# A minibinder against superoxide dismutase

The target is superoxide dismutase: MNSMILHELYFDGLGAEGEADRALREALARDFGSVDRWRTEFVAMGKAMGGGSGRVLLLTYSHRDRKLVNQWAADHTHSVAGATPILALDMYEHSYHLDYGAAAAKYVDAFMENINWTNVARLHQAHAR

The starting binder: MDPRLRRRIRGLAIIAVQAGMSPEERARFFAYKLEDIRLVFGGLYSDEELRRAYRELVEEARR

The two are predicted to dock like this:
């Protein structure tokens, strides 16, 4: 059940549309030190897929902390008060039965080149304001 | 086909090609995502229609 909502977020986040708007870029820079540091951390988390890791990697706005964070989810994060995911990378094991880190690394790199930034920016504006 | 669904399938096709998946790996990748697509779209499209769209979009992405 919870994976259904995260699957919708994953699909809505694909398509390589638009760019991160100024507000989103500034929030990423503020909360991670730079947009590049956010990206590096997100990519590293995705590539480090292993036992005990969540199946979905999220960029989430924490209303409680008023900041963006990267986190893993094994289930729906909407049940956590004060947090809203705005980007999801589906690392569900069925998606990468390609058996090894090189394949997973290429999948993560391809995802990063195909983010629908219009969708991410929209969700950020809707929930961080 | 619903433009939003086609855009999502295009996204999967582009990812599969850019990730360097073999034809067999691309088919397996989509098969896993097909169940999720059906949950989202309520079974409005047959598996064959979805696979055909995916194959077309994979070929587009390979150009």
């Amino acid at each position: 059940m919870n994976s259904m909502i995260l699957h919708e977020l994953y699909f809505d986040g694909l398509g390589a549309e638009g760019e991160a708007d100024r507000a989103l870029r500034e929030a990423l820079a503020r909360d991670f030190g730079s947009v590049d540091r956010w990206r590096t951390e997100f990519v590293a988390m995705g590539k480090a897929m292993g036992g005990g890791s969540g199946r979905v990697l999220l960029l989430t706005y924490s209303h409680r902390d008023r900041k963006l964070v990267n986190q893993w989810a094994a289930d729906h994060t909407h049940s956590v008060a004060g947090a809203t995911p705005i980007l999801a990378l589906d690392m569900y094991e069925h998606s990468y039965h390609l058996d090894y880190g090189a394949a997973a690394a290429k999948y993560v790199d391809a995802f990063m080149e195909n983010i629908n930034w219009t969708n991410v920016a929209r969700l950020h504006q809707a929930h961080a304001r | 086909m619903d433009p939003r669904l086609r855009r999502r399938i295009r996204g999967l096709a582009i990812i599969a090609v850019q990730a360097g998946m073999s034809p067999e790996e691309r088919a397996r990748f989509f098969a896993y995502k097909l169940e999720d697509i059906r949950l989202v779209f309520g079974g409005l499209y047959s598996d064959e229609e979805l696979r055909r769209a995916y194959r077309e979009l994979v070929e587009e992405a390979r150009r």

All structures and binding effects described here are predicted by computation, and none is measured in the laboratory.

## The binder's helices around target Phe11

The first candidate puts I14E and I15K into the binder's first helix, and the prediction is a large impairment. In the starting design, binder Ile14 only grazes target Asn114, but Ile15 nestles among target Leu14, Tyr107, Ala110, Phe111 and Asn114. The mutant cannot be placed reliably on the target. Burying a charged lysine in that largely nonpolar site is the likely problem, although the glutamate may contribute.

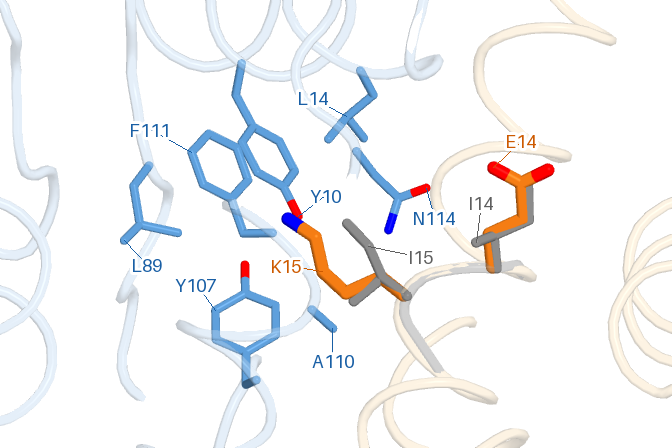
I14E and I15K laid onto the earlier design's pose, with old side chains gray, new ones orange, and target residues, including Leu14, Tyr107 and Phe111, blue. In every panel, a dashed line is a polar contact in that particular model; the text counts only contacts that most of the models share.

A binder with L12F and V40I is predicted to bind more weakly than the starting design. Binder Leu12, in the first helix, rests against target Tyr10, Phe11 and Leu14, while binder Val40, in the second, meets target Glu8 and Phe11. Both replacements stay hydrophobic but add bulk, so shape may be at fault. There is no trustworthy model of the mutant complex to check this against.

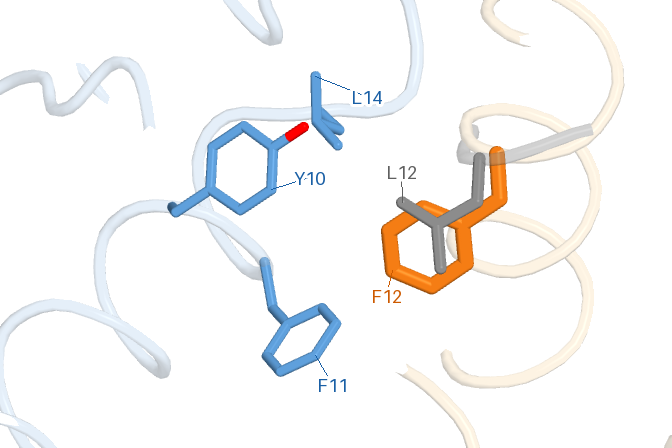
L12F beside target Tyr10, Phe11 and Leu14.

The R8Y and Y32L pair seems to do little to predicted binding. In the first helix, binder Arg8 touches target Phe11 and forms a salt bridge with target Asp12; tyrosine instead lies against target Tyr10, Phe11 and Leu14. In the second helix, position 32 shifts from target His94 to Glu93. Binder Arg4 takes over the salt bridge, and binder Arg4 and Phe41 reach target Phe11 as binder Leu12 and Asp36 leave it. These exchanges may cancel, and neither mutation is kept.

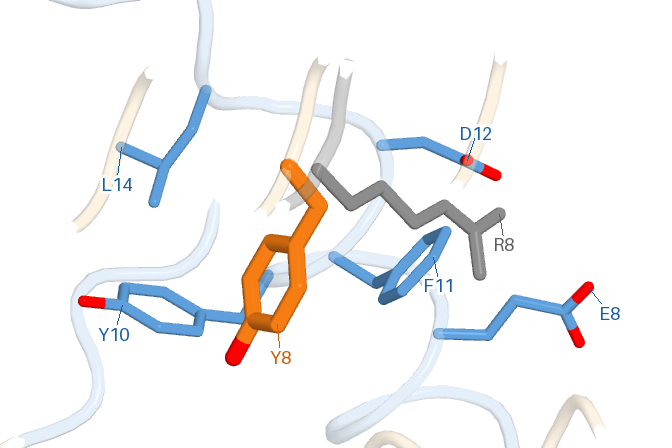
R8Y with target Tyr10, Phe11, Asp12 and Leu14.

## Polar contacts at target His7 and Asn114

For Q18V with D36S, the computed change in binding is a decrease. Binder Gln18, in the first helix, hydrogen-bonds to target Asn114. A valine side chain cannot do this and leans on target Ala110, while binder Ile14 settles against the asparagine. In the second helix, binder Ser36 preserves the aspartate's hydrogen bond to target His7 and its contacts with target His7 and Phe11, and it removes a negative charge near target Asp90. That looks harmless, which makes the lost bond at position 18 the likelier cost.

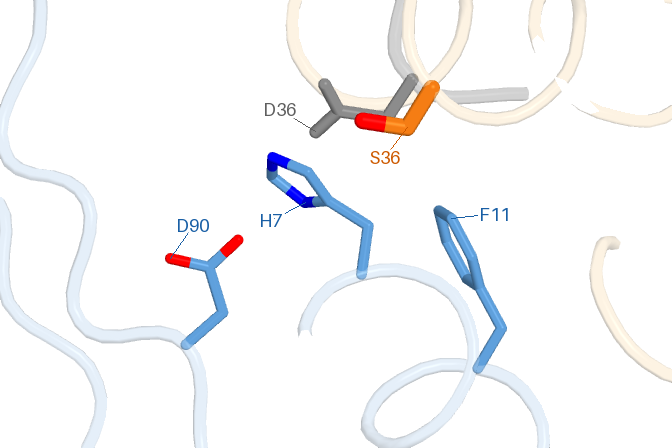
D36S near target His7, Phe11 and Asp90.

L12F with D36N is a probable impairment of modelled binding. Asparagine should relieve the repulsion between binder Asp36 and target Asp90, yet no dependable binding arrangement emerges. Both candidates containing L12F have now lost ground, suggesting that the ring fits less well than leucine against target Tyr10, Phe11 and Leu14, though neither tests it alone.

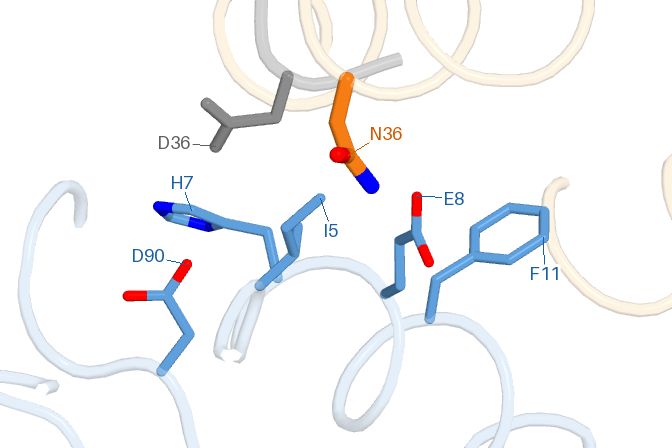
D36N with target His7, Glu8, Phe11 and Asp90.

## The second helix at target Tyr107 and His94

With F29S and Y32V, the binder is expected to be weaker than the starting design. Two of its rings disappear: Phe29, which lies against target Tyr107, and Tyr32, which lies against target His94. The mutant's placement is uncertain, but serine and valine plausibly offer too little surface to replace these ring-to-ring contacts.

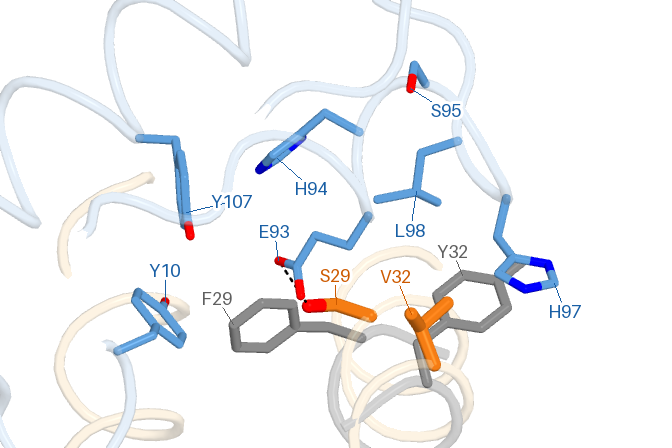
F29S and Y32V near target Glu93, His94 and Tyr107.

Combining L12V and F29I appears to hurt predicted binding. Valine shortens the binder's reach toward target Tyr10, Phe11 and Leu14, and isoleucine removes the aromatic partner of target Tyr107. Both also branch close to the backbone, which helices tend to disfavor. Without a reliable complex, these remain possible explanations. The starting design is still the best design so far.

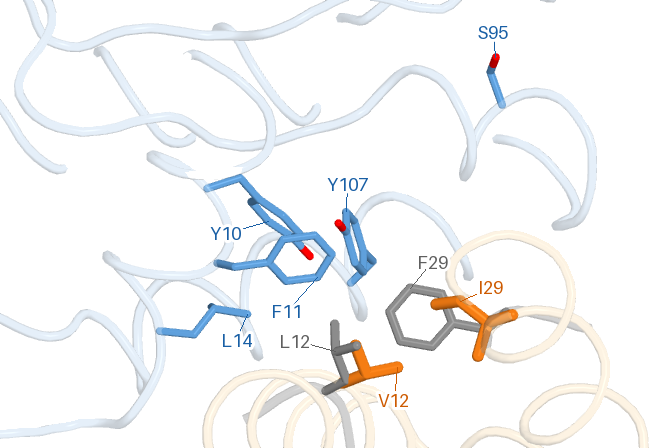
L12V and F29I with target Tyr10, Phe11, Leu14 and Tyr107.

## Contacts toward target Met4, Asp12 and Glu113

The predicted change in binding for Q18K with V40L is an increase. Binder position 18 trades its hydrogen bond to target Asn114 for a salt bridge with target Glu113. Binder Leu40 retains valine's contacts with target Glu8 and Phe11 and, being longer, also reaches target Met4. The charge pair, the added hydrophobic contact or both could be responsible. Both mutations are carried forward.

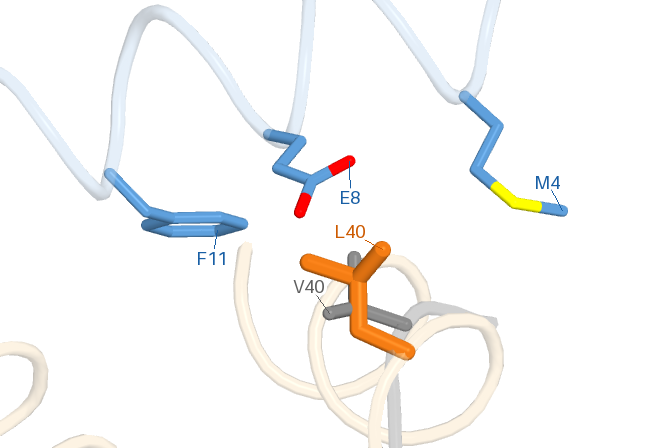
V40L beside target Met4, Glu8 and Phe11.

On this new background, K18P with D36Y is predicted to be a severe impairment. Proline removes the binder lysine that pairs with target Glu113 and, lacking a backbone amide hydrogen, may disrupt the first helix. Tyrosine puts a large ring where binder Asp36 hydrogen-bonds to target His7. The mutant finds no convincing position on the target, and this candidate cannot separate the two effects.

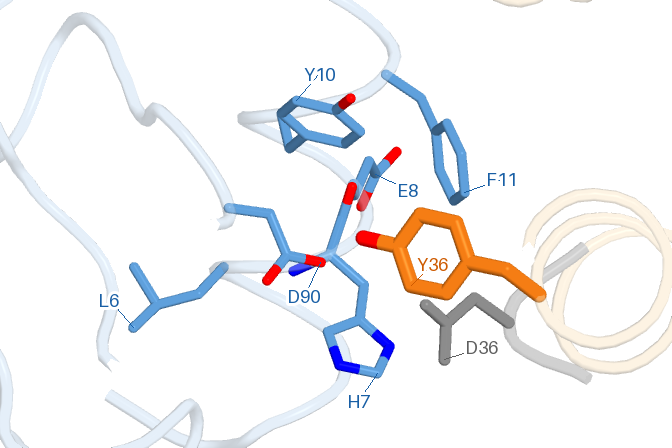
D36Y laid onto the earlier design's pose, near target His7, Phe11 and Asp90.

A binder with only R8Y added is computed to bind comparably to the best design so far. Again the salt bridge to target Asp12 gives way to a ring lying against target Tyr10, Phe11 and Leu14. Target Phe11 gains binder Arg4 and Phe41 as neighbors but loses binder Leu12 and Asp36. Packing seems merely to be redistributed, and the binder keeps Arg8.

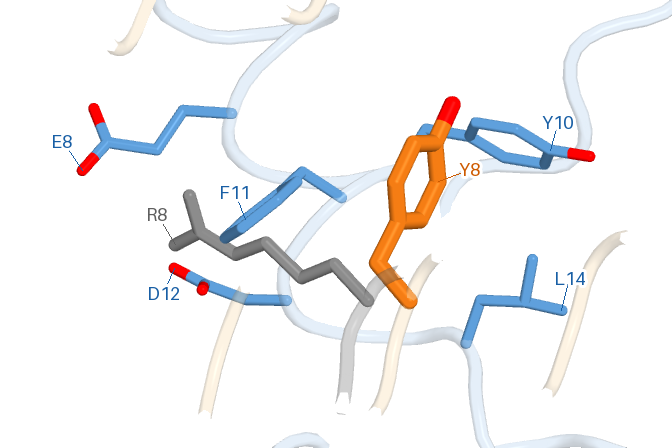
R8Y among target Glu8, Tyr10, Phe11, Asp12 and Leu14.

## Around target Asp90 and Asp12

The L12W and K33W mutations seem to weaken modelled binding. In the best design so far, Lys33 of the second helix touches target Tyr10 and Phe11 and forms salt bridges with target Asp90 and Glu93. Tryptophan contacts target His7, Tyr10 and Asp90 but has no charge to offer. Binder Trp12 adds target Tyr10 to the leucine's current partners, Phe11 and Leu14. Elsewhere, binder Arg7 pairs with target Glu17, and binder Asp36 is no longer close to target Asp90. The lost salt bridges or the bulk of two tryptophans may outweigh these gains.

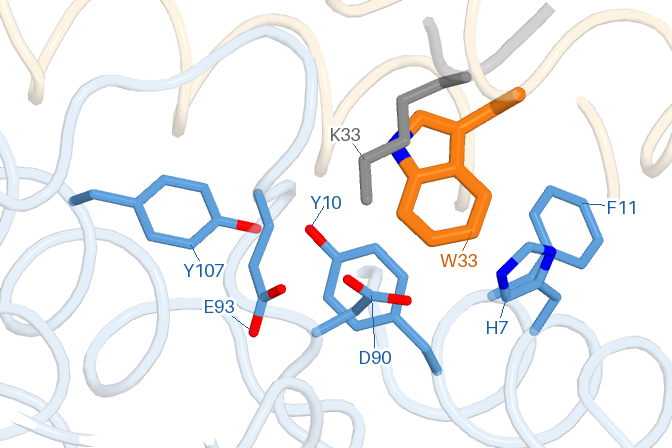
K33W with target His7, Tyr10, Asp90 and Glu93.

For K33H with D36Y, computed binding increases. Binder His33 also gives up the salt bridges, but stays against target Tyr10 and Phe11. Binder Tyr36 loses the aspartate's hydrogen bond, keeps contact with target His7 and Phe11, and extends to target Met4. Target Asp90 is freed of a like-charged neighbor and gains a hydrogen bond from binder Tyr32. A neutral, well-packed pair may suit this patch better than the charged one, and both mutations are kept. Since tyrosine is acceptable here, proline becomes the main suspect in the earlier K18P and D36Y candidate, although position 33 differs too.

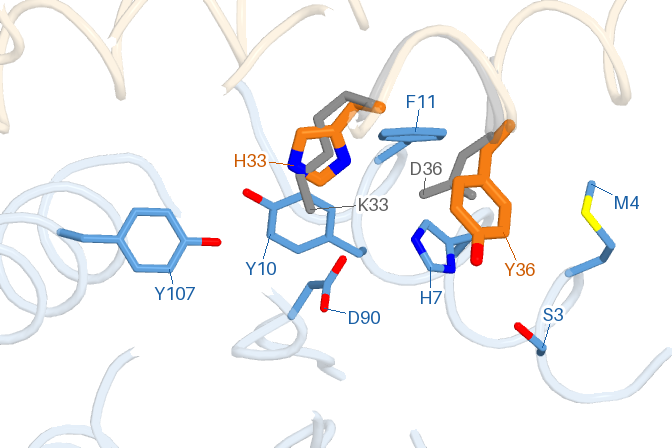
K33H and D36Y near target Met4, His7, Tyr10, Phe11 and Asp90.

R8Y, made on this updated binder, is a probable improvement in predicted affinity. Binder Arg8 here forms salt bridges with target Glu8 and Asp12 and touches target Phe11. The tyrosine rests on target Phe11 and Asp12 and hydrogen-bonds to the latter, a bond absent from the earlier R8Y candidates. That may explain why a previously neutral mutation now helps: a side chain's value depends on the rest of the design. Tyr8 joins the best design so far.

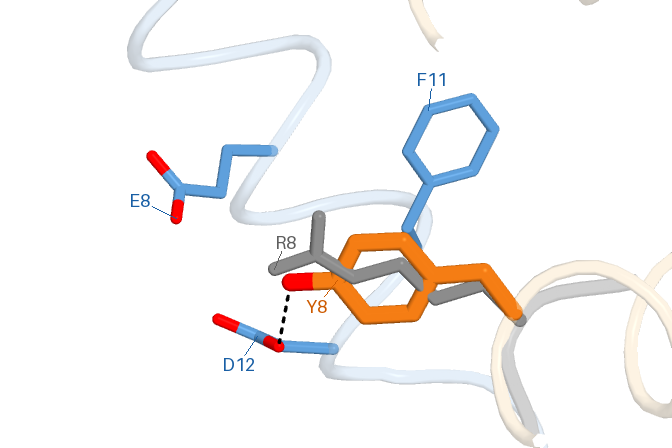
R8Y beside target Glu8, Phe11 and Asp12.

The binder with Y36F is predicted to bind about as well as the best design so far. Phenylalanine covers the same target residues, Met4, His7 and Phe11, and binder His33 gains packing against target His7. The ring therefore seems to do the work at position 36, with little help from the hydroxyl. Tyrosine stays.

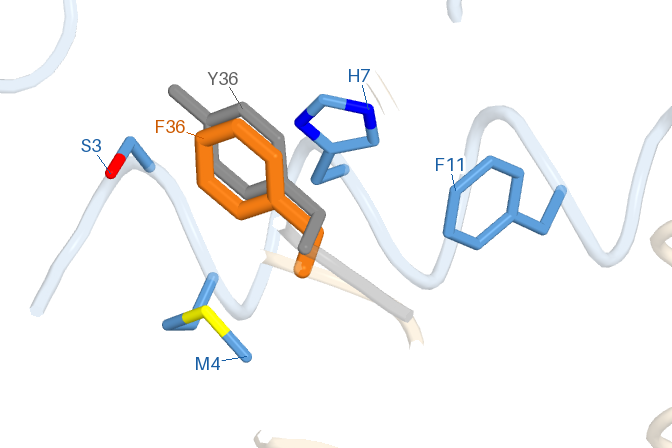
Y36F with target Ser3, Met4, His7 and Phe11.

## The target surface from His97 to Asn114

The I14T and F29M pair appears to hurt predicted binding badly. Binder Thr14 still touches target Asn114, as isoleucine does, but binder Met29 loses the contact with target Tyr107 and only brushes target Glu93. Binder Lys18 also loses a contact with target Ala110, and binder His33 a hydrogen bond to target His7. The phenylalanine ring may help seat the whole binder, which fits the losses with serine and isoleucine, though each replacement comes with a second mutation.

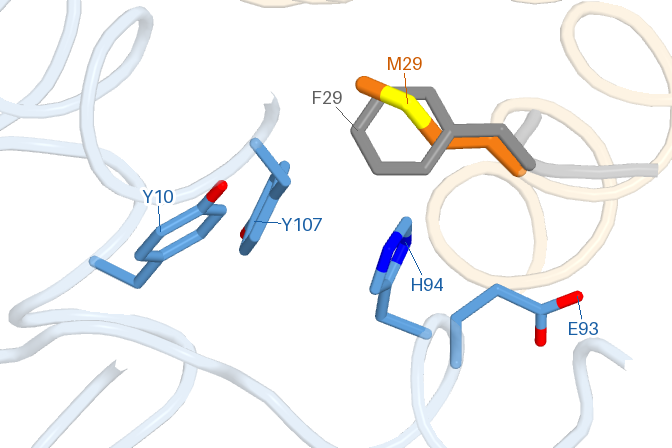
F29M near target Tyr10, Glu93, His94 and Tyr107.

The expected change in binding for A19L is a large decrease. Binder Ala19, in the first helix, sits against target Lys106. With leucine there, the complex can no longer be modelled with confidence. This single mutation accounts for the loss, probably because the space fits a methyl group and little more.

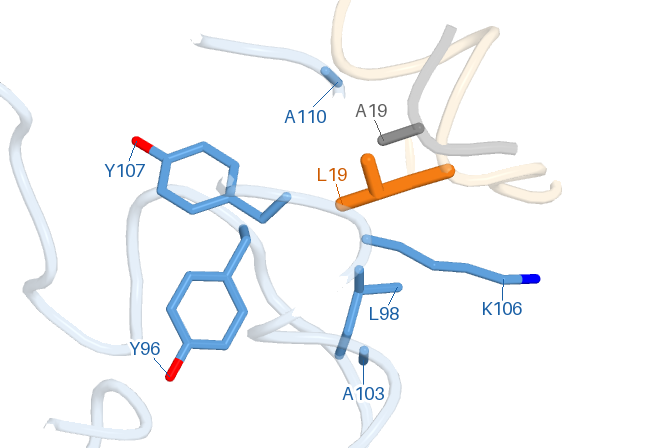
A19L with target Leu98, Ala103, Lys106 and Tyr107.

R28Q is probably a wash for predicted binding. Arginine and glutamine at this position in the binder's second helix both lie against target His97, suggesting that the contact does not depend on a positive charge. The binder retains Arg28.

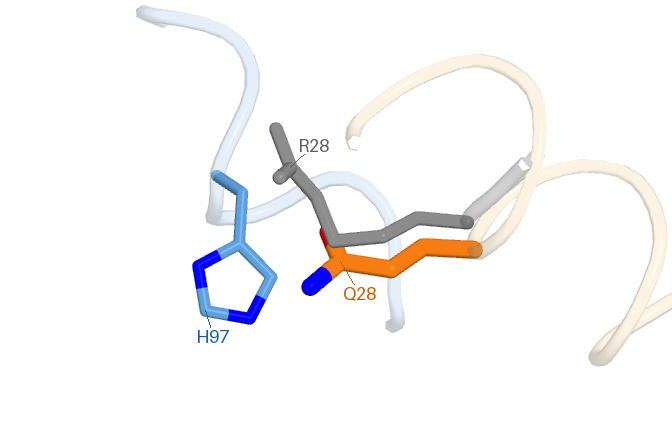
R28Q beside target His97.

## The whole interface

The best design overall carries R8Y, Q18K, K33H, D36Y and V40L. It is predicted to bind far better than the starting design, and its interface is modelled with confidence.

Its sequence: MDPRLRRYIRGLAIIAVKAGMSPEERARFFAYHLEYIRLLFGGLYSDEELRRAYRELVEEARR

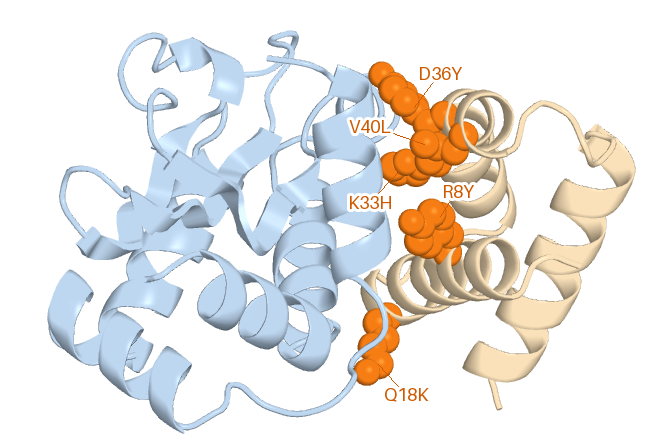
The final complex, with the target pale blue, the binder pale orange, and side chains that differ from the start as orange spheres.

The predictions favor a binder that surrounds target Phe11 with hydrophobic and aromatic side chains. From the first helix, Leu12 and Ile15 cover it together with target Leu14, while Tyr8 adds a hydrogen bond to target Asp12, an advantage seen only with His33 and Tyr36 in the binder. From the second helix, Ile37 touches target Phe11, and Leu40 and a ring at position 36, either tyrosine or phenylalanine, extend the cover to target Met4. Phenylalanine is favored at binder position 29, against target Tyr107, and alanine at position 19, against target Lys106.

Among the more polar contacts, the favored design has Tyr32 hydrogen-bonded to target Asp90 and His33 to target His7, while its Arg4 and Arg7 pair with target Glu8 and Asp12. Binder Lys18 ends up against target Ala110, so its earlier salt bridge may not be essential. Binder position 28 accepts arginine or glutamine.

The clearest thing to avoid, by these predictions, is bulk at binder position 19. Paired mutations also argue, less directly, against charge at position 15, proline or valine at 18, a larger or smaller replacement for Leu12, tryptophan at 33, and loss of the ring at 29.